A minibinder for a Streptomyces primase/polymerase domain protein

The starting design is a 71-residue minibinder that sets a strand, a loop and a helix against a Streptomyces protein containing a bifunctional DNA primase/polymerase N-terminal domain.

Target sequence: MPRRTRPPWLPAERVIDAVGAGRWWDAIAVDGPLGYATAARLKQITDGHTGPIICDPQGPEPRLYFLVPAGTADRWAEPDTTPLGQCCYVGVNGTLDADTVGLHWITPPRCSRPEPLVRPQQLRSALGTARGIS

Starting design: MVTVLYLDLPDRISARVTIWRPPGYDTVLLRVRFYDEETGRTHPGEVTVASADLDRAFELVAEMAREIAAR

Co-folded model of the target and the binder:
Amino acid sequence: MPRRTRPPWLPAERVIDAVGAGRWWDAIAVDGPLGYATAARLKQITDGHTGPIICDPQGPEPRLYFLVPAGTADRWAEPDTTPLGQCCYVGVNGTLDADTVGLHWITPPRCSRPEPLVRPQQLRSALGTARGIS
Amino acid sequence: MVTVLYLDLPDRISARVTIWRPPGYDTVLLRVRFYDEETGRTHPGEVTVASADLDRAFELVAEMAREIAAR
């Protein structure tokens, strides 16, 4: 038996699927340079143990999705972010080392039990610092 | 930006759907702005699916509208 256990929400390898937010996690979406700066700061704060972060480089701007505990979106009110809870479906790539040209992981899931998620308190702090850098 | 659609959905929900489908890309993104005529509120939504699964994306948009209306 492999050491790592794919979480139930993670698609099979080579599969991209729409996963409903609100069950296993919510997502906080952050676009463009602010999204990348926030992820970089979060990596600094956590020594790379950020929790899962998805990047979709396609769209009006690149969009980063920080996977946070379910329920977080309902309490989230930070400017320049989009909380995604129930009634949202986030694209998830089951290939953990996917090419950055398409949908890919900034930080892949660890595939542990339980799967650690992005901590909202740390995300808020990273976002605040990234916004001040401007 | 490839396509913008305006949809009238059941239960007094309407939607503005923006679809990004670049050639050769492995996903298609739909960003949705739902308008609930009964409450006057807007609700964001989005769906990303594999590029071959666009029909599934629209099925999910309809499901999202029903969920919004049920609240």

The binder's fourth strand pairs with the target backbone at Tyr89, its helix covers target Cys87 and Tyr89, and its loop reaches target Gln58 and Leu103. Binding has not been measured; all structures and outcomes here are computed. Each candidate mutates binder residues in the working design, the best one so far.

The first candidate combines Tyr25→Phe and Met64→Ala. In the loop, Tyr25 hydrogen-bonds to target Asp56 and the Leu103 backbone; on the helix, Met64 rests on target Cys87 and Tyr89. As a variant of the working design, this is predicted to be a far weaker binder. It has no reliable bound structure, and the effects of removing the hydroxyl and shortening the methionine cannot be separated.

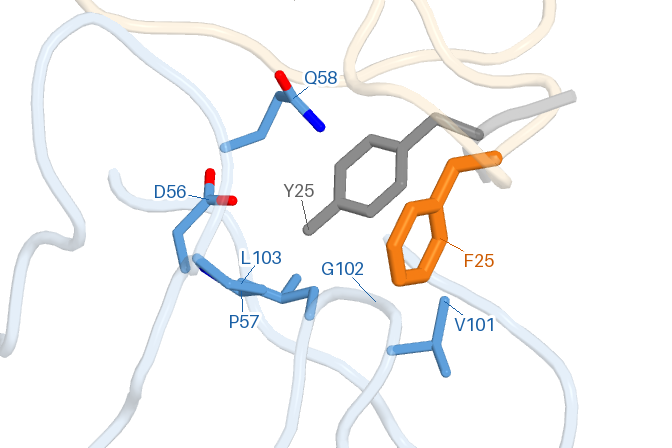
Tyr25→Phe overlaid on the earlier pose, with the old side chain gray, the new one orange, and target Asp56, Pro57, Gln58, Gly102 and Leu103 blue. Each close-up shows one of several predicted models, with close polar atoms joined by dashes; the text follows the consensus of the predictions, so the two can differ.

Pro44→Ala and Glu46→Gly alter the fourth strand. Pro44 has no lasting contact, whereas Glu46 forms a salt bridge with target Arg63, hydrogen-bonds to Tyr65, touches Leu84 and pairs backbones with Tyr89. If both are engineered in, the target is expected to find a much looser partner. No dependable pose emerges. Glycine probably costs both the charge pairing and strand rigidity, though Ala44 may contribute.

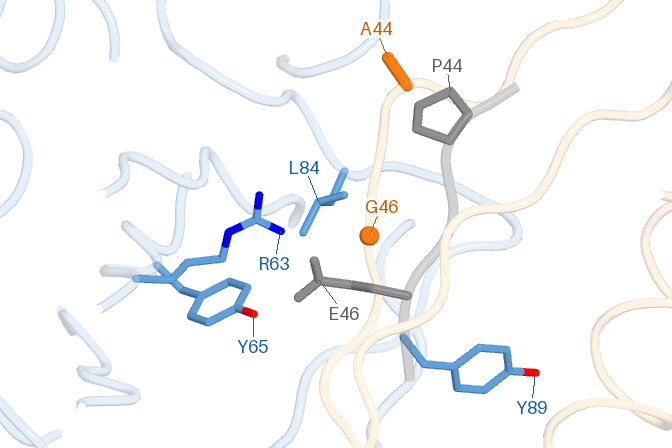
Glu46→Gly and Pro44→Ala, with target Arg63, Tyr65, Leu84 and Tyr89.

Trp20→Gln replaces a second-strand ring lying on target Gly59 and Pro60, while Ile68→Met changes a helix contact with target Cys87. Once they are introduced, the modelled binder becomes far weaker and its placement uncertain. Target Pro60 may need an aromatic partner, but neither mutation is tested alone.

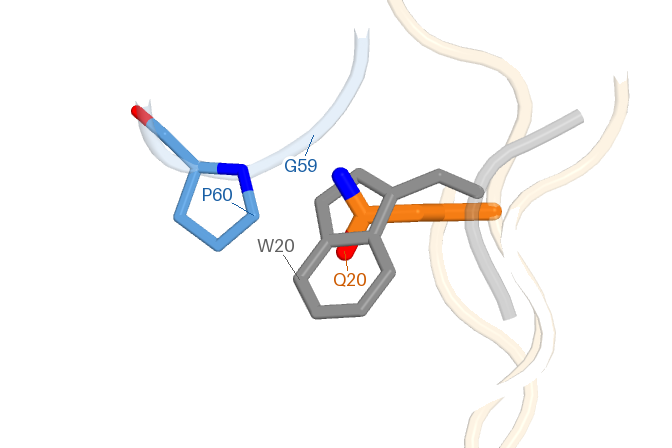
Trp20→Gln overlaid on the earlier pose, with target Gly59 and Pro60.

Gly45→Ser and Glu67→Tyr change marginal contacts: Gly45, in the fourth strand, grazes target Cys87 and Cys88, and Glu67, on the helix, grazes Cys87 and Tyr89. Introducing them sharply lowers predicted binding. No trustworthy complex results, and the faint original contacts do not explain the loss.

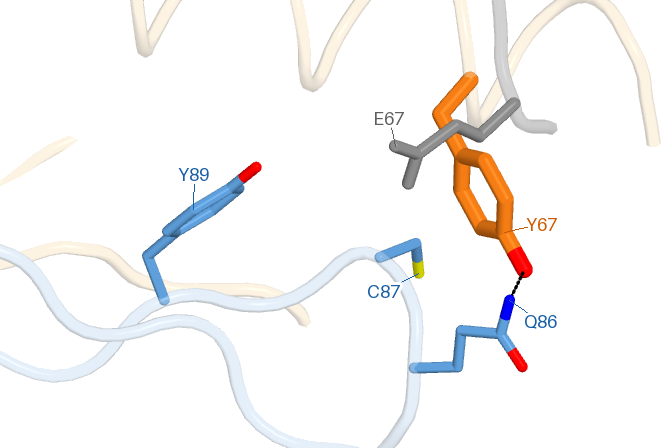
Glu67→Tyr, with target Gln86, Cys87 and Tyr89.

Met64→Gln alone changes the helix side chain covering target Cys87 and Tyr89. Due to this mutation, the computed interaction is severely undermined, leaving no settled pose. Glutamine is close to methionine in size, so its polar amide is the likely mismatch with this largely nonpolar patch.

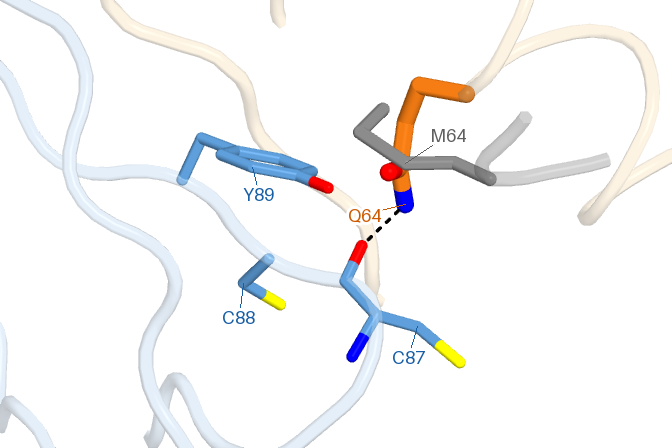
Met64→Gln, with target Cys87, Cys88 and Tyr89.

Leu29→Gln changes a third-strand residue with no persistent target contact. Here the predicted verdict is strongly favorable, and the candidate becomes the working design. Gln29 hydrogen-bonds to target Tyr65, which leucine's side chain cannot do. Since binder Glu46 engages the same tyrosine, the amide probably extends an existing polar network.

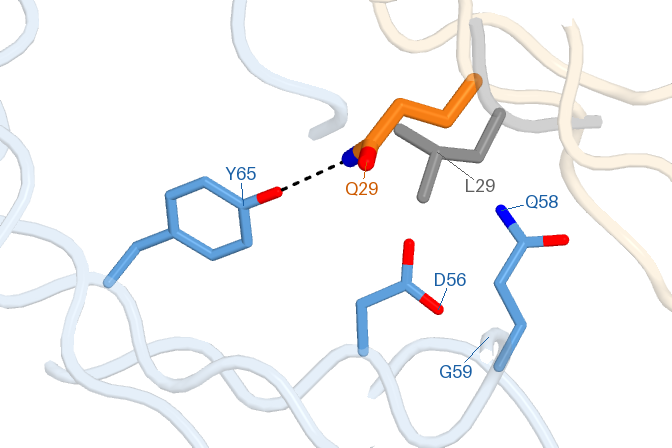
Leu29→Gln, with target Asp56, Gln58, Gly59 and Tyr65.

Tyr35→Val shrinks another third-strand residue that does not engage the target. This variant is predicted to be a weaker binder than the working design and is set aside. Valine makes no contact either, so the interface offers no explanation; an effect on the binder's own fold is possible.

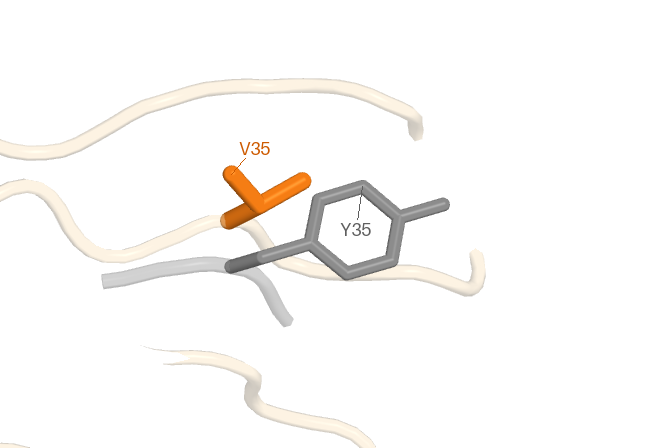
Tyr35→Val, with no target residue near enough to draw.

Trp20→Tyr changes the ring over target Gly59 and Pro60, and Arg21→Ser changes its noncontacting neighbor. With both engineered in, the target is expected to find an essentially unchanged partner, and the working design stands. Tyr20 loses Gly59 but keeps Pro60, suggesting that a smaller aromatic ring suffices against the proline.

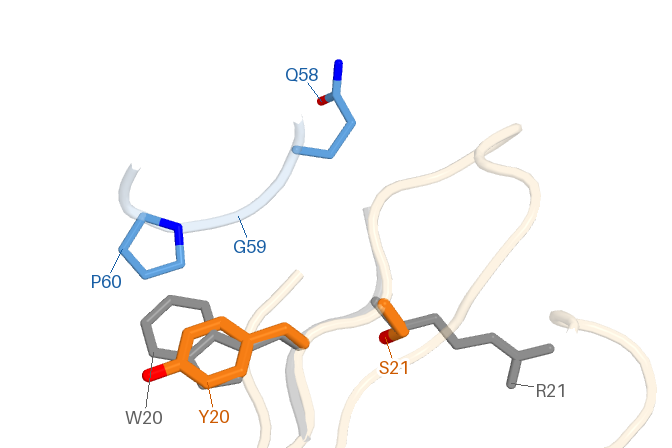
Trp20→Tyr and Arg21→Ser, with target Gln58, Gly59 and Pro60.

The same Trp20→Tyr next accompanies Gly45→Arg, at the glycine that skims target Cys87 and Cys88. Once these are introduced, the binder becomes weaker in the prediction, and the pair is dropped. Tyr20 retains target Pro60, Arg45 lies against both cysteines, and binder Glu67 settles onto Cys87. These added contacts do not account for the decline.

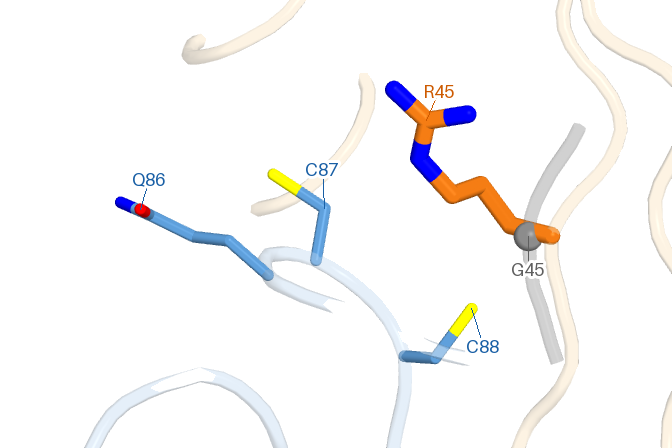
Gly45→Arg, with target Gln86, Cys87 and Cys88.

Another candidate joins Trp20→Tyr to Met64→Ala, trimming the side chain over target Cys87 and Tyr89. Introducing the pair raises predicted binding, and both are carried forward. Tyr20 sits on target Pro60, and Ala64 touches only Cys87. Alanine is nonpolar and favors helices, which may help, although its share is not isolated. It also appeared in the far weaker first candidate, so context seems to matter.

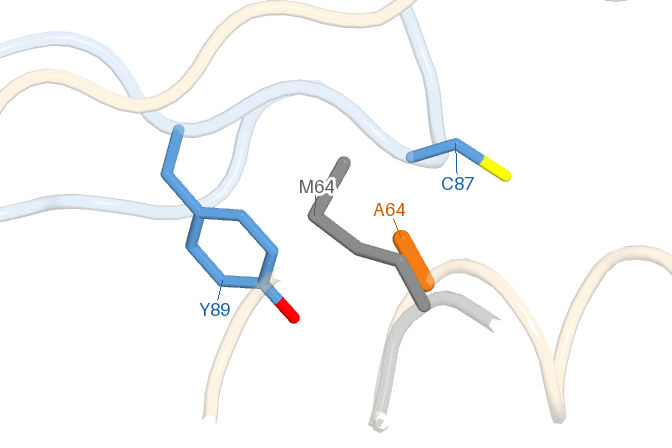
Met64→Ala, with target Cys87 and Tyr89.

Asp26→Asn neutralizes a loop residue that touches target Ile16 and Gly102 and hydrogen-bonds to the Leu103 backbone; Ile68→Val shortens a helix contact with target Cys87. Due to these mutations, the modelled interaction is badly undermined, and the binder cannot be placed reliably. The loop may need its carboxylate, the helix its isoleucine, or both.

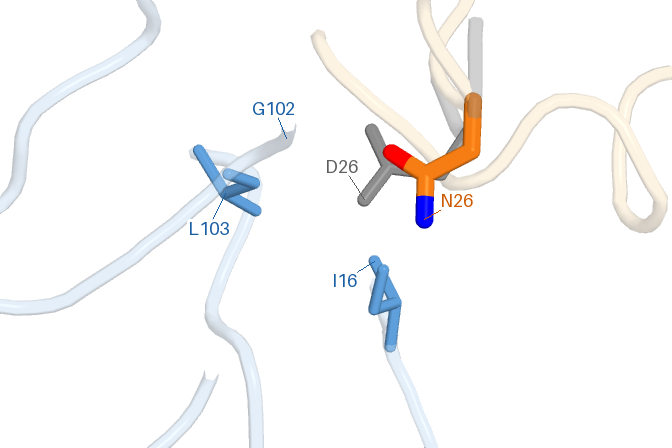
Asp26→Asn overlaid on the earlier pose, with target Ile16, Gly102 and Leu103.

Arg21→Ser and Gly45→Arg now come together, at one position without contacts and one brushing the two target cysteines. The computed verdict is favorable, and both enter the working design. Ser21 remains unengaged, while Arg45 lies along target Cys87 and Cys88 and hydrogen-bonds to the Gln86 backbone. That bond, absent from the earlier Arg45 candidate, may explain the difference, but the interface also shifts. Binder Thr48 and Val49 gain target Val90 and Ala18, respectively, binder Asp53 nears the like-charged target Asp17, and the loop gives up contacts with target Ile16, Pro57 and the Leu103 backbone.

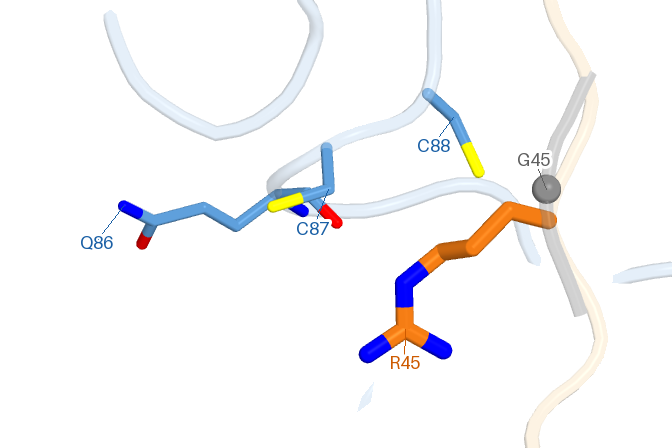
Gly45→Arg, shown with target Gln86, Cys87 and Cys88.

Tyr35→Phe in the third strand and Ala52→Asp in a loop both replace residues lacking stable target contacts. This variant is predicted to bind about as effectively as the working design and is not adopted. Neither new residue engages the target. Set beside the valine result, this hints that the binder's fold prefers a ring at position 35.

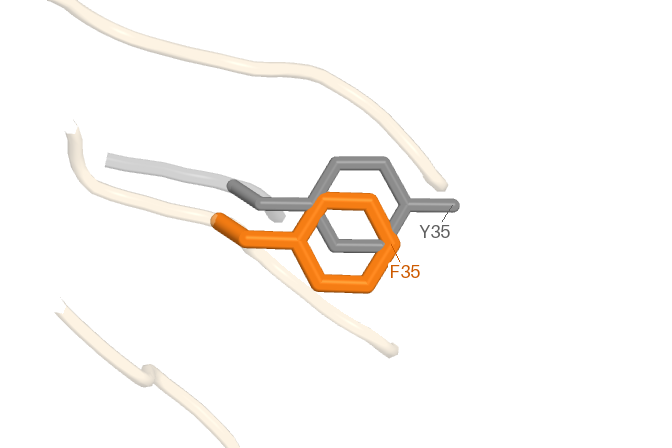
Tyr35→Phe, with no target residue near enough to draw.

Arg31→Ala removes a third-strand positive charge close to target Arg63, and Arg56→Ile replaces the helix's salt-bridge partner for target Asp17. If both are engineered in, a far looser partner is predicted, with no convincing pose. Losing the salt bridge plausibly outweighs any relief of repulsion, though Arg31 may have a role of its own.

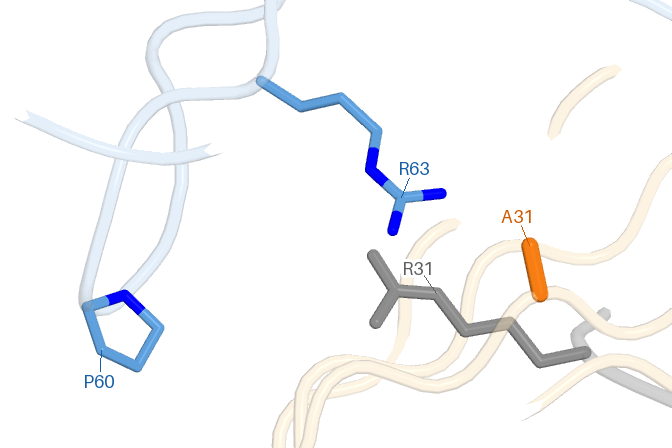
Arg31→Ala, with target Pro60 and Arg63.

Pro22→Gly and Tyr25→Phe both fall in the loop. Pro22 just reaches target Gln58, while Tyr25 touches Gln58 and Gly102 and hydrogen-bonds to Asp56 and the Leu103 backbone. Once they are introduced, the design becomes a tighter binder in the model, and both are kept. Gly22 has no stable contact and Phe25 retains only Gln58, but binder Asp26 gains hydrogen bonds to target Gln58 and packing against Gly102. Binder Thr48 loses target Val90. A more flexible loop may be exchanging one set of polar contacts for another, although neither mutation can be credited alone.

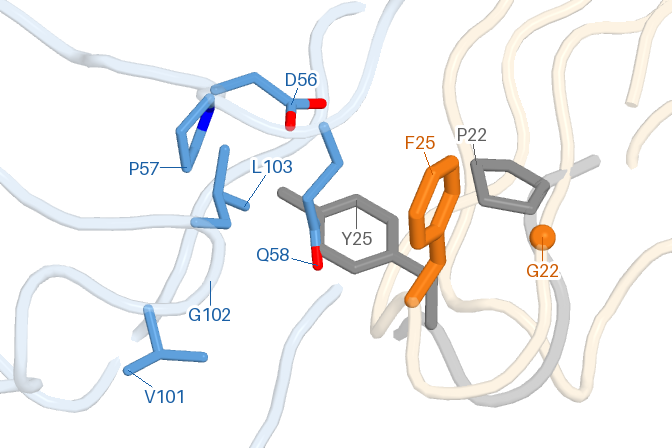
Tyr25→Phe and Pro22→Gly, with target Asp56, Pro57, Gln58, Gly102 and Leu103.

Ser14→Thr and Arg16→Lys change second-strand residues away from the target. The predicted verdict is roughly neutral, and the working design stays. Neither new residue makes contact. Binder Tyr20 gains target Gln58 and Gly59, and Phe25 gains Pro57, while binder Asp26 and Thr27 lose hydrogen bonds to Gln58; these shifts may cancel.

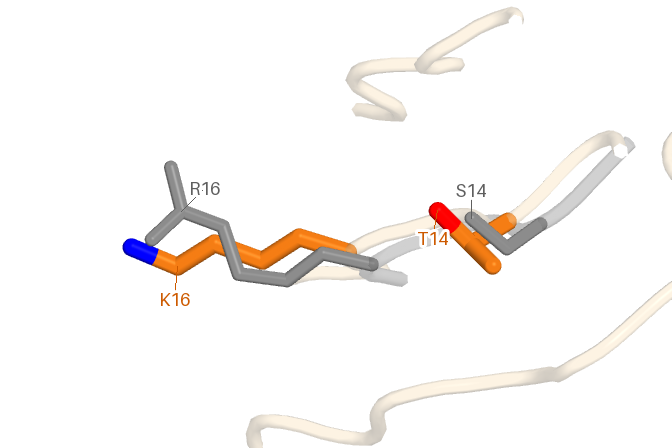
Ser14→Thr and Arg16→Lys, with no target residue near enough to draw.

The best design overall carries Trp20→Tyr, Arg21→Ser, Pro22→Gly, Tyr25→Phe, Leu29→Gln, Gly45→Arg and Met64→Ala. It is predicted to bind far better than the starting design, with a confidently modelled interface.

Final design: MVTVLYLDLPDRISARVTIYSGPGFDTVQLRVRFYDEETGRTHPREVTVASADLDRAFELVAEAAREIAAR

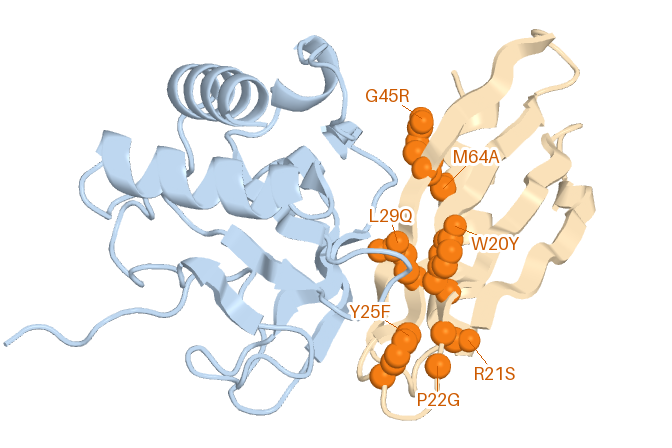
The whole final complex, with the target pale blue, the binder pale orange, and side chains that differ from the start as orange spheres.

The predictions favor a binder whose fourth strand pairs with the backbone of target Tyr89 through positions 46 and 48. Glu46 meets target Arg63 and Tyr65, and Gln29, the only gain traced to a single mutation, adds an amide at Tyr65. Around this core they favor an aromatic ring at binder position 20 against target Pro60, Arg56 opposite target Asp17, and Arg45 where it can reach the target's Gln86 backbone. In the loop, Asp26 and Thr27 supply hydrogen bonds to the target's Asp56, Gln58 and Leu103 patch. Nonpolar side chains at binder positions 47, 60 and 64 cover target Tyr89 and Cys87, and alanine can suffice at 64.

The predictions disfavor glutamine at binder position 64 and valine at 35. Paired mutations also counsel caution in replacing Asp26, Glu46, Arg56, Ile68 or the ring at 20, and in combining Ser45 with Tyr67. These preferences depend on the surrounding sequence, since Phe25, Arg45 and Ala64 each appear in a candidate predicted to bind worse as well as in the best design.